The target is a protein of the aspartate/glutamate racemase family from Maribacter, and the sequence used may be a single domain of it. The binder is a 124-residue nanobody (VHH). All structures and binding effects described here are computational predictions, with no experimental measurements behind them.

Target sequence: MTRVGVLGTTGTILAKVYPEVLSKYGIEVIQPSEDIQDLFVHPSIYDTRYGIKAFSNPVHQKAKENLSMAATYLSRKGAQAVILGCTEIPLAIQYEKIENSLIIDATTVLASALIRESKKMEQLV

Starting nanobody: DVQLVESGGGLVQPGGSLRLSCAYSGSFTRIFALDWYRQAPGKERELVAGIWRFFSDDADSTNYADSVKGRFTISRDSAKNTVYLQMNSLKPEDTAVYYCNALVYEGGYARRYWGQGTQVTVSS

Co-folded model of the target and the binder:
């Protein structure tokens, strides 16, 4: 797996959090274009009429559909997996695949990296 | 709303060819993607081929499932509001119901619309 997409908050995307971390492991990160982030991802989290922060039990259908489209965008841009990079998005995306791409919870990615770093530290001792 | 109507399915021998057509109509601001999916008995629906163009893209792009690369070709005729799937070198494994799908942008909302499907059977 050499190319992954990331769905996250606009702050996370602009700070390049996932590219900074994943580049250490030879993984290219594909992020939403500005228009996809601004029209489909950001409002699905934050819009007061339908965003997940306002409506999470159940999540509004508009948020689900718009986030699914953003995941499709990343898949079409070559992502082999799409990382759900904030705690809200897994509420809207509860399936394990989109087209030919895996859906991966950010907690799983972090846990795997921490286990690997822990094993490196054990080897040095 | 967007309506999609598939045609061109049928029975064909292994090694044969078929051309599927999907006519789309209705109201929309923009179509982001026109896709062919298929579903074989007892299996999940899978993407076969797509033709797509997002906001800042300069031209249409295409993608294909690995199992059909080199054998199937997706194309569109925008003047006729039709997308095609040319299927060559057909195999029994290609037997499925084939569905046309549109990913449509309208009113700040991205939605998928499905056709009713057309049966393709590859059998000797």
């Amino acid at each position: 797996m050499t190319r992954v997409g990331v769905l996250g908050t606009t702050g996370t995307i602009l700070a390049k959090v996932y590219p900074e971390v994943l580049s250490k492991y030879g993984i290219e990160v594909i992020q939403p274009s500005e228009d996809i982030q601004d029209l489909f991802v950001h409002p699905s989290i934050y819009d007061t009429r339908y965003g997940i922060k306002a409506f999470s039990n159940p999540v509004h259908q508009k948020a689900k559909e718009n986030l699914s489209m953003a995941a499709t965008y990343l898949s079409r841009k070559g992502a082999q997996a799409v990382i759900l990079g904030c705690t809200e998005i897994p509420l809207a995306i509860q399936y394990e695949k989109i087209e030919n791409s895996l859906i991966i919870d950010a907690t799983t990615v972090l846990a795997s990296a921490l286990i690997r770093e822990s094993k490196k530290m054990e080897q040095l001792v | 709303d967007v309506q999609l109507v598939e045609s061109g399915g049928g029975l064909v021998q292994p090694g044969g060819s078929l051309r599927l057509s999907c006519a789309y109509s209705g109201s929309f601001t923009r179509i982001f993607a026109l896709d062919w999916y298929r579903q074989a008995p007892g299996k999940e629906r899978e993407l076969v081929a797509g033709i797509w163009r997002f906001f800042s893209d300069d031209a249409d792009s295409t993608n294909y499932a690995d199992s059909v690369k080199g054998r199937f070709t997706i194309s569109r005729d925008s003047a006729k509001n039709t997308v095609y799937l040319q299927m060559n070198s057909l195999k029994p494994e290609d037997t499925a119901v084939y569905y046309c799908n549109a990913l449509v942008y309208e009113g700040g909302y991205a939605r998928r619309y499905w056709g009713q499907g057309t049966q393709v059977t590859v059998s000797s």

The site is mostly helical. Target I36, L39, F40, M69 and Y73 offer hydrophobic surface, accompanied by polar N66 and T72, basic K62, R76 and K77, and acidic D35 and E65. Target Y50 and E99 lie in loops. Numbering runs sequentially along each chain, without an antibody scheme, and both chains have a D35.

Each step mutates the reference, meaning the best design so far, and is compared with it. The starting nanobody is the first reference.

## Step 1: D35Y

Binder D35, in CDR1, forms a salt bridge with target R76 and sits near the like charge of target E99. Replacing it with tyrosine gives a large predicted loss, and the reference stays. The variant cannot be placed reliably on the target. Losing the bridge and adding a bulky ring probably outweigh any relief from repulsion.

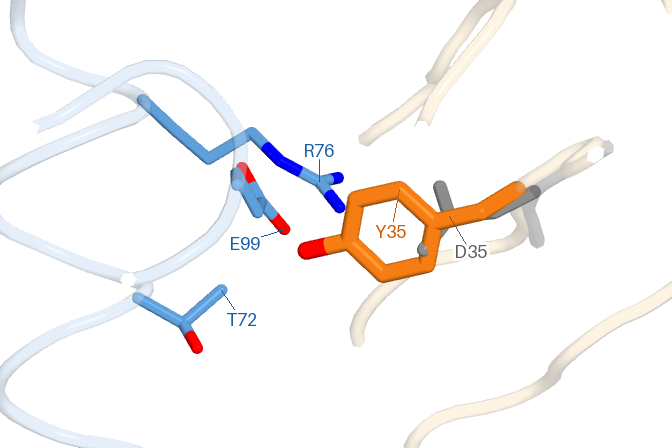
D35Y laid onto the reference pose near target T72, R76 and E99, with the old side chain gray, the new one orange and target residues blue. These views use one predicted model apiece and draw its polar contacts as dashes; the text goes by what most predictions agree on, which may be fewer bonds.

## Step 2: F54L and Y109F

Binder F54 in CDR2 rests against target Y73, while binder Y109 in CDR3 lies against target K62 and E65. The calculation strongly disfavors changing them to leucine and phenylalanine, and no dependable binding arrangement emerges. The missing ring at 54 or the missing hydroxyl at 109 could be responsible, but the pair does not separate them.

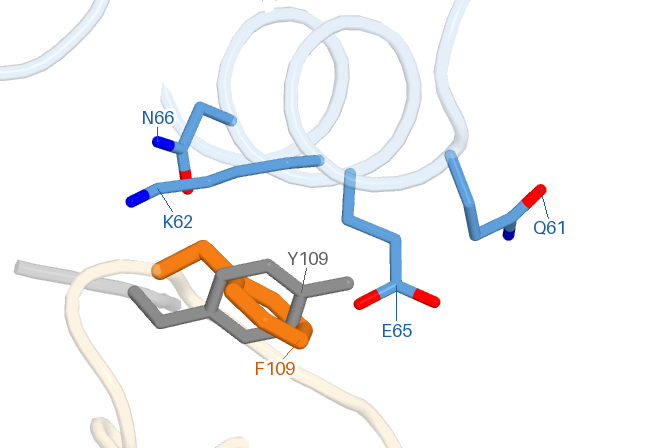
Y109F with target Q61, K62, E65 and N66.

## Step 3: A33G

Binder A33, in CDR1, only grazes target R76. With glycine here, predicted binding is sharply reduced. G33 holds no lasting contact, binder F32 leaves target M69, and the salt bridges from binder R111 to target E65 and binder R112 to target E99 disappear. Such widespread effects from one methyl group suggest that glycine loosens the loop.

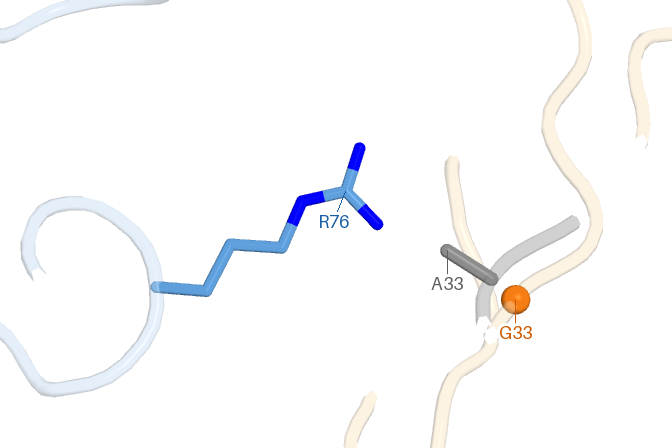
A33G beside target R76.

## Step 4: S56A

Binder S56 in CDR2 makes marginal contact with target D35. Removing its hydroxyl is expected to hurt. A56 does not engage the target consistently, and although binder F54 picks up target M69, binder F55 loses target L39 and F40, and binder D57 loses its salt bridge to target K77. The serine may help position CDR2.

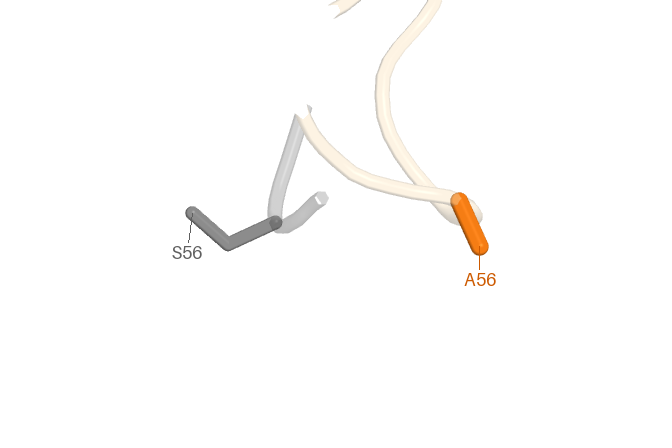
S56A with the old binder laid onto the new pose, and no target residue close enough to draw.

## Step 5: R112Y

Binder R112, in CDR3, pairs with target E99 but also approaches the positive charge of target R76. Tyrosine brings a predicted loss, so the starting design remains the reference. Y112 hydrogen-bonds to target T72, which apparently does not make up for the salt bridge.

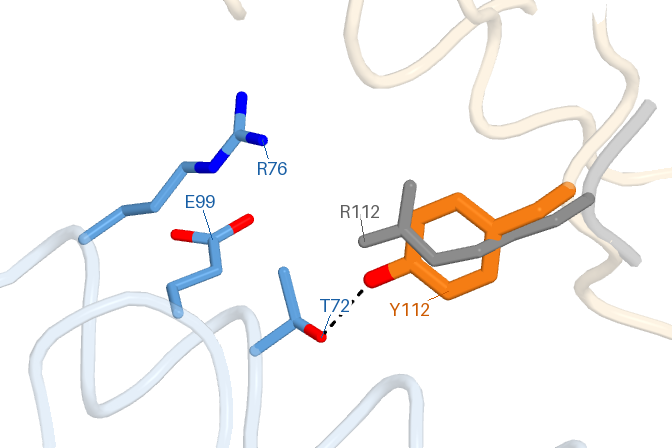
R112Y with target T72, R76 and E99.

## Step 6: L103K

Binder L103 in CDR3 packs against target M69. When it becomes lysine, predicted binding is improved, and L103K enters the reference.

K103 keeps the M69 contact, presumably through its hydrocarbon stem, despite bringing a positive charge near target R76. Binder R112 now forms a salt bridge with target E65, which binder R111 gives up, and a hydrogen bond with target S68. Binder F55 loses target F40, and the backbone of binder G108 releases target N66. The benefit may come from this rearrangement, since the lysine's own contacts do not explain it.

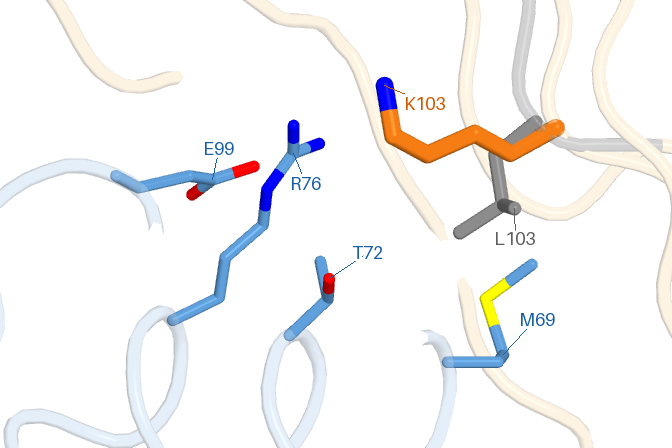
L103K with target M69, T72, R76 and E99.

## Step 7: W52F

In the new reference, binder W52 in CDR2 lies against target R76 and K77. Phenylalanine leaves predicted binding essentially unchanged and is not adopted. F52 touches only R76, while binder F55 regains target F40. A smaller side chain seems able to cover the arginine adequately.

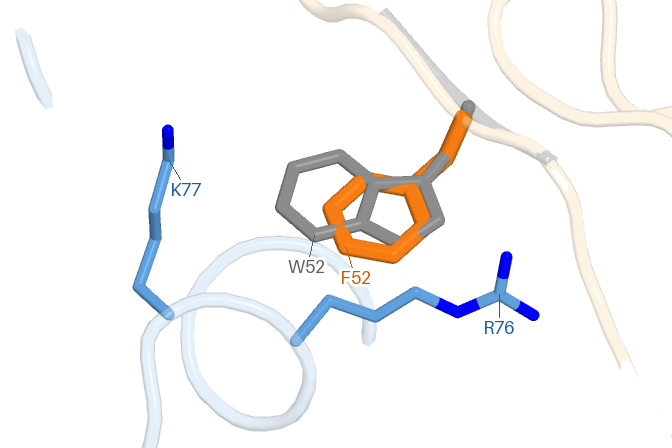
W52F beside target R76 and K77.

## Step 8: W52I and Y109G

Binder W52, against target R76 and K77, becomes isoleucine, and binder Y109, against target K62, becomes glycine. The result is a large predicted loss, with no well-defined complex. Branched isoleucine may fit poorly against R76, or glycine may strip packing and stiffness from CDR3. Neither mutation is tested alone.

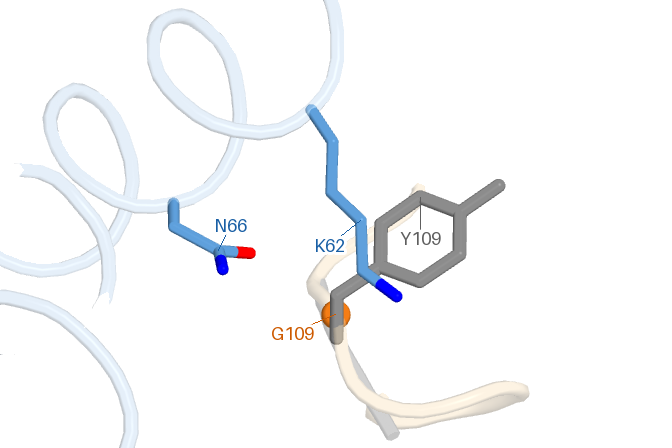
Y109G with target K62 and N66.

## Step 9: F55I

Binder F55, in CDR2, currently contacts target D35 and L39. The calculation has no clear preference between it and isoleucine, so F55 stays. I55 retains only the D35 contact, which suggests that the ring's contact with L39 contributes little in this reference.

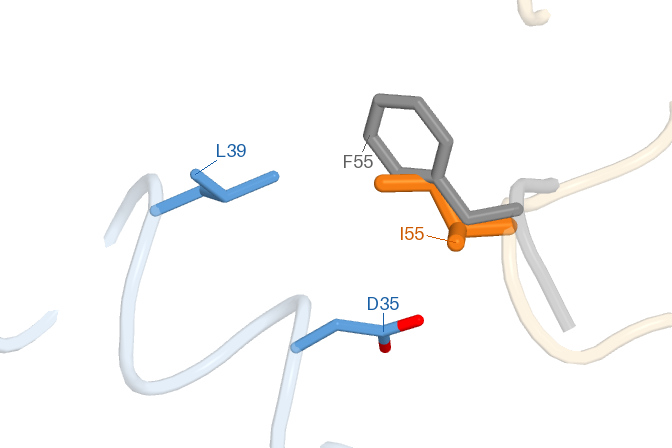
F55I beside target D35 and L39.

## Step 10: F32P and A110N

Binder F32 in CDR1 and A110 in CDR3 both pack against target F40 and M69, and the A110 backbone hydrogen-bonds to target N66. Introducing proline and asparagine together is expected to hurt greatly. The variant's position on the target is uncertain. Proline could distort CDR1, and asparagine could crowd a hydrophobic spot with a polar group, but their shares are unknown.

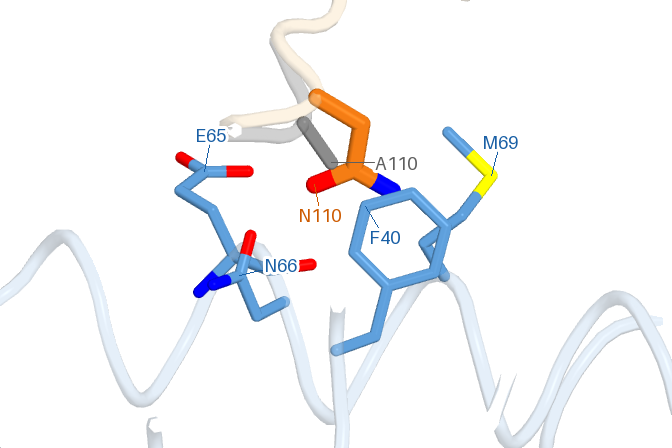
A110N laid onto the reference pose, with target F40, E65, N66 and M69.

## Step 11: Y105L

Binder Y105, in CDR3, leans on target F40. Predicted binding is greatly reduced with leucine, and the model settles on no reliable pose. Hydrophobicity alone appears insufficient here, so the reach or flat aromatic face of tyrosine probably matters.

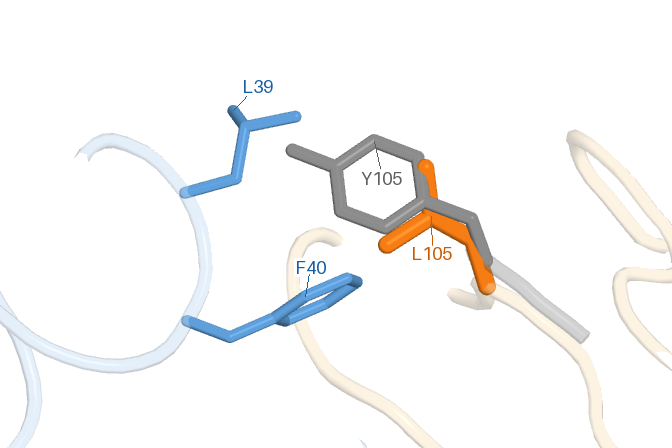
Y105L beside target L39 and F40.

## Step 12: F32L

Binder F32, which sits against target F40 and M69, becomes leucine. This is a predicted gain, and the reference now carries L103K and F32L. L32 preserves both contacts, and binder F55 extends its packing to target I36 and F40. The smaller side chain may let the neighboring CDR2 settle more closely onto the hydrophobic patch.

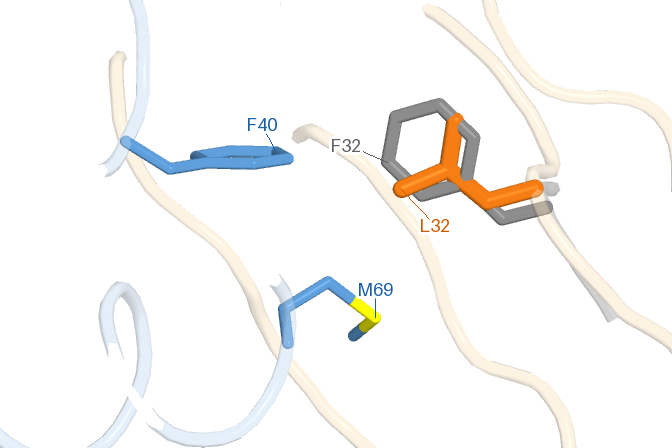
F32L with target F40 and M69.

## Step 13: D35K and R112K

Binder D35 pairs with target R76, and binder R112 engages target E65 and S68. Making both lysine is strongly disfavored by the calculation, which finds no convincing bound arrangement. Reversing the charge opposite R76 is the likelier cause and would agree with step 1, although this pair alone cannot establish that.

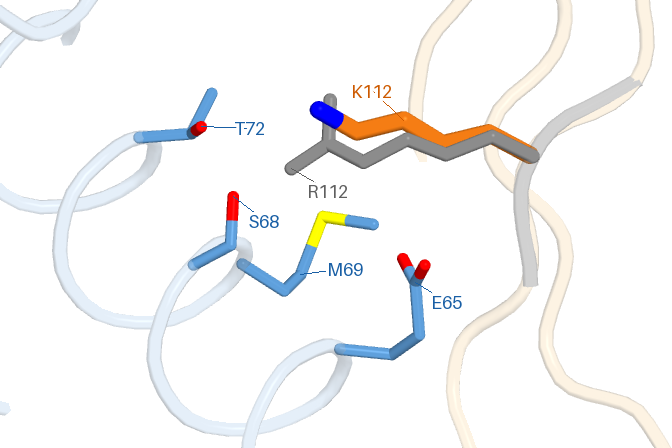
R112K laid onto the reference pose, with target E65, S68, M69 and T72.

## Step 14: D57E and K103N

Binder D57 in CDR2 forms a salt bridge with target K77, while binder K103 packs against target M69 and T72, close to R76. With glutamate and asparagine in their places, the predicted loss is large.

E57 maintains the bridge, but N103 reaches only M69. Binder R112 loses target E65 and S68, and binder F55 loses target I36. New contacts from the binder S56 backbone to target D35 and from binder N63 to target R76 do not compensate. Shortening residue 103 may unsettle CDR3, though D57E could also contribute.

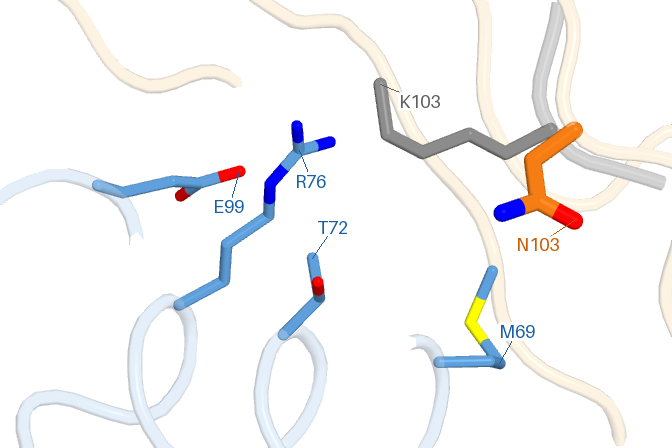
K103N with target M69, T72, R76 and E99.

## Step 15: K103M

Binder K103, against target M69 and T72 and near R76, becomes methionine, which is similarly long but uncharged. Predicted binding is heavily reduced.

M103 keeps both packing contacts, and binder Y109 gains target E65. However, binder R112 loses its bridge to E65 and approaches target R76, binder L32 leaves target F40, and binder Y105 leaves target L39. Since leucine also fares worse than lysine, the charged tip probably helps organize the surrounding interface.

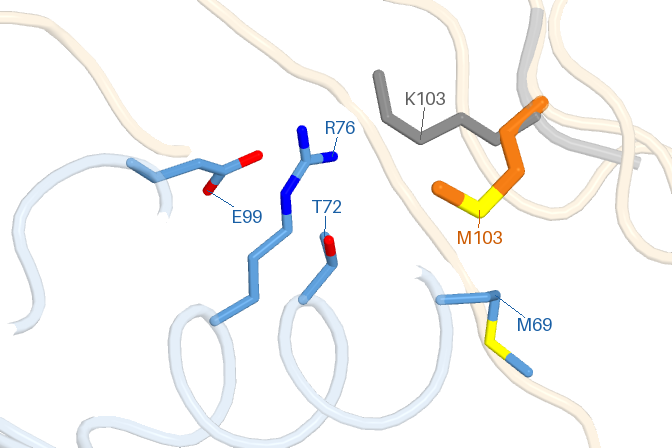
K103M with target M69, T72, R76 and E99.

## Step 16: A33I and R112K

Binder A33 barely reaches target R76, and binder R112 has a salt bridge to target E65 and a hydrogen bond to S68. Changing them to isoleucine and lysine is expected to help, and both mutations join the reference.

I33 packs against R76, whereas K112 only brushes E65. Better coverage of the arginine is a plausible reason, consistent with the loss on shrinking residue 33 in step 3, but neither mutation is isolated. R112K is tolerated here, which strengthens the suspicion of D35K in step 13.

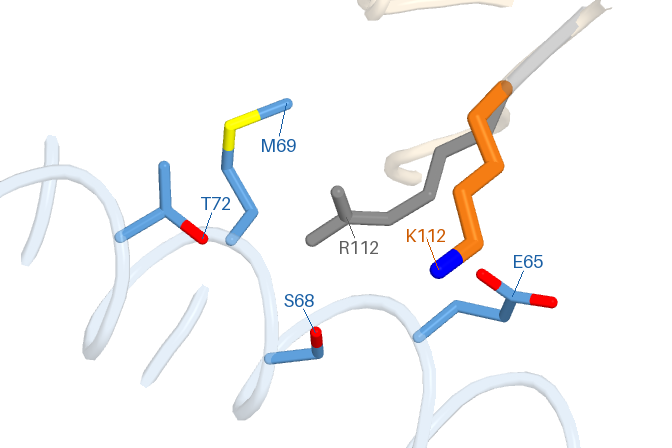
R112K with target E65, S68, M69 and T72.

## Step 17: F55L and Y105K

Binder F55 now spans target D35, I36, L39 and F40, and binder Y105 covers target L39 and F40. Leucine and lysine at these positions are disfavored by the calculation. L55 keeps only D35 and K105 only L39, while the binder S56 backbone gains a hydrogen bond to target D35. Both positions lose F40, so thinner hydrophobic packing is a likely cause, with neither mutation singled out.

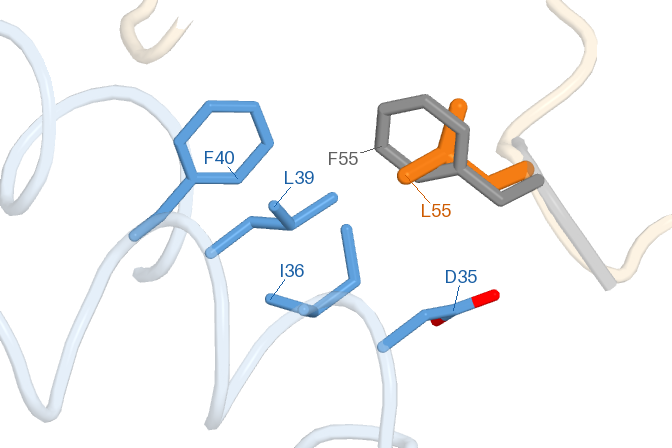
F55L with target D35, I36, L39 and F40.

## Step 18: W52Q

Binder W52 rests on target R76 in the present reference. With glutamine, predicted binding is about the same, and tryptophan is kept. Q52 both packs against R76 and hydrogen-bonds to it, and framework residue L47 of the binder gains contact with target E99. These interactions may offset the lost ring.

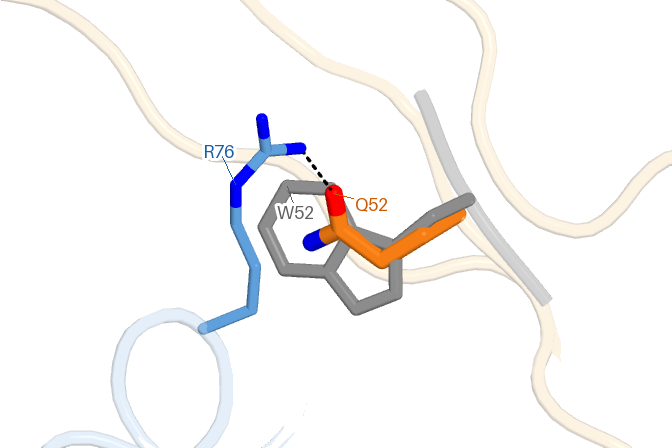
W52Q beside target R76.

## The final design

The best design is the reference from step 16, carrying F32L, A33I, L103K and R112K. Its predicted binding is far better than that of the start, and its interface is modelled with confidence.

Final nanobody: DVQLVESGGGLVQPGGSLRLSCAYSGSFTRILILDWYRQAPGKERELVAGIWRFFSDDADSTNYADSVKGRFTISRDSAKNTVYLQMNSLKPEDTAVYYCNAKVYEGGYARKYWGQGTQVTVSS

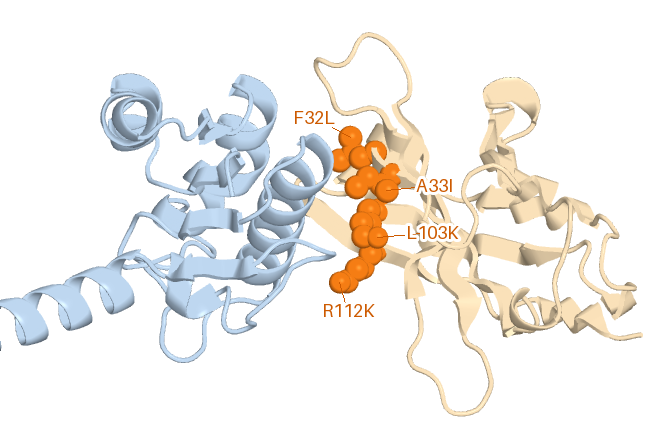
The final complex, with the target pale blue, the binder pale orange and side chains that differ from the start as orange spheres.

## What the target wants

The predictions favor close hydrophobic coverage of target F40 and M69, extending to I36 and L39. Binder L32, F55, Y105 and A110 provide it. Shape matters at each position: leucine is preferred over phenylalanine at 32, but tyrosine over leucine at 105. At binder 103, lysine is favored over leucine and methionine, combining packing on M69 with a charged tip.

Target R76 is the other center, met by the acid of binder D35 and by packing from binder I33, W52 and F54. Position 52 also accepts phenylalanine or glutamine. Around the edges, the favored design places binder D57 against target K77, S56 against target D35, F54 against target Y73 and Y109 against target K62, with the A110 backbone bonded to target N66. These contacts are mostly tested in pairs or indirectly, so their individual worth is less certain.

The calculations argue against giving up the acid at binder 35, placing glycine at 33, removing the hydroxyl at 56, or using tyrosine at 112, where only arginine and lysine appear in the favored designs. They also discourage neutralizing binder K103 merely because it lies near a like charge.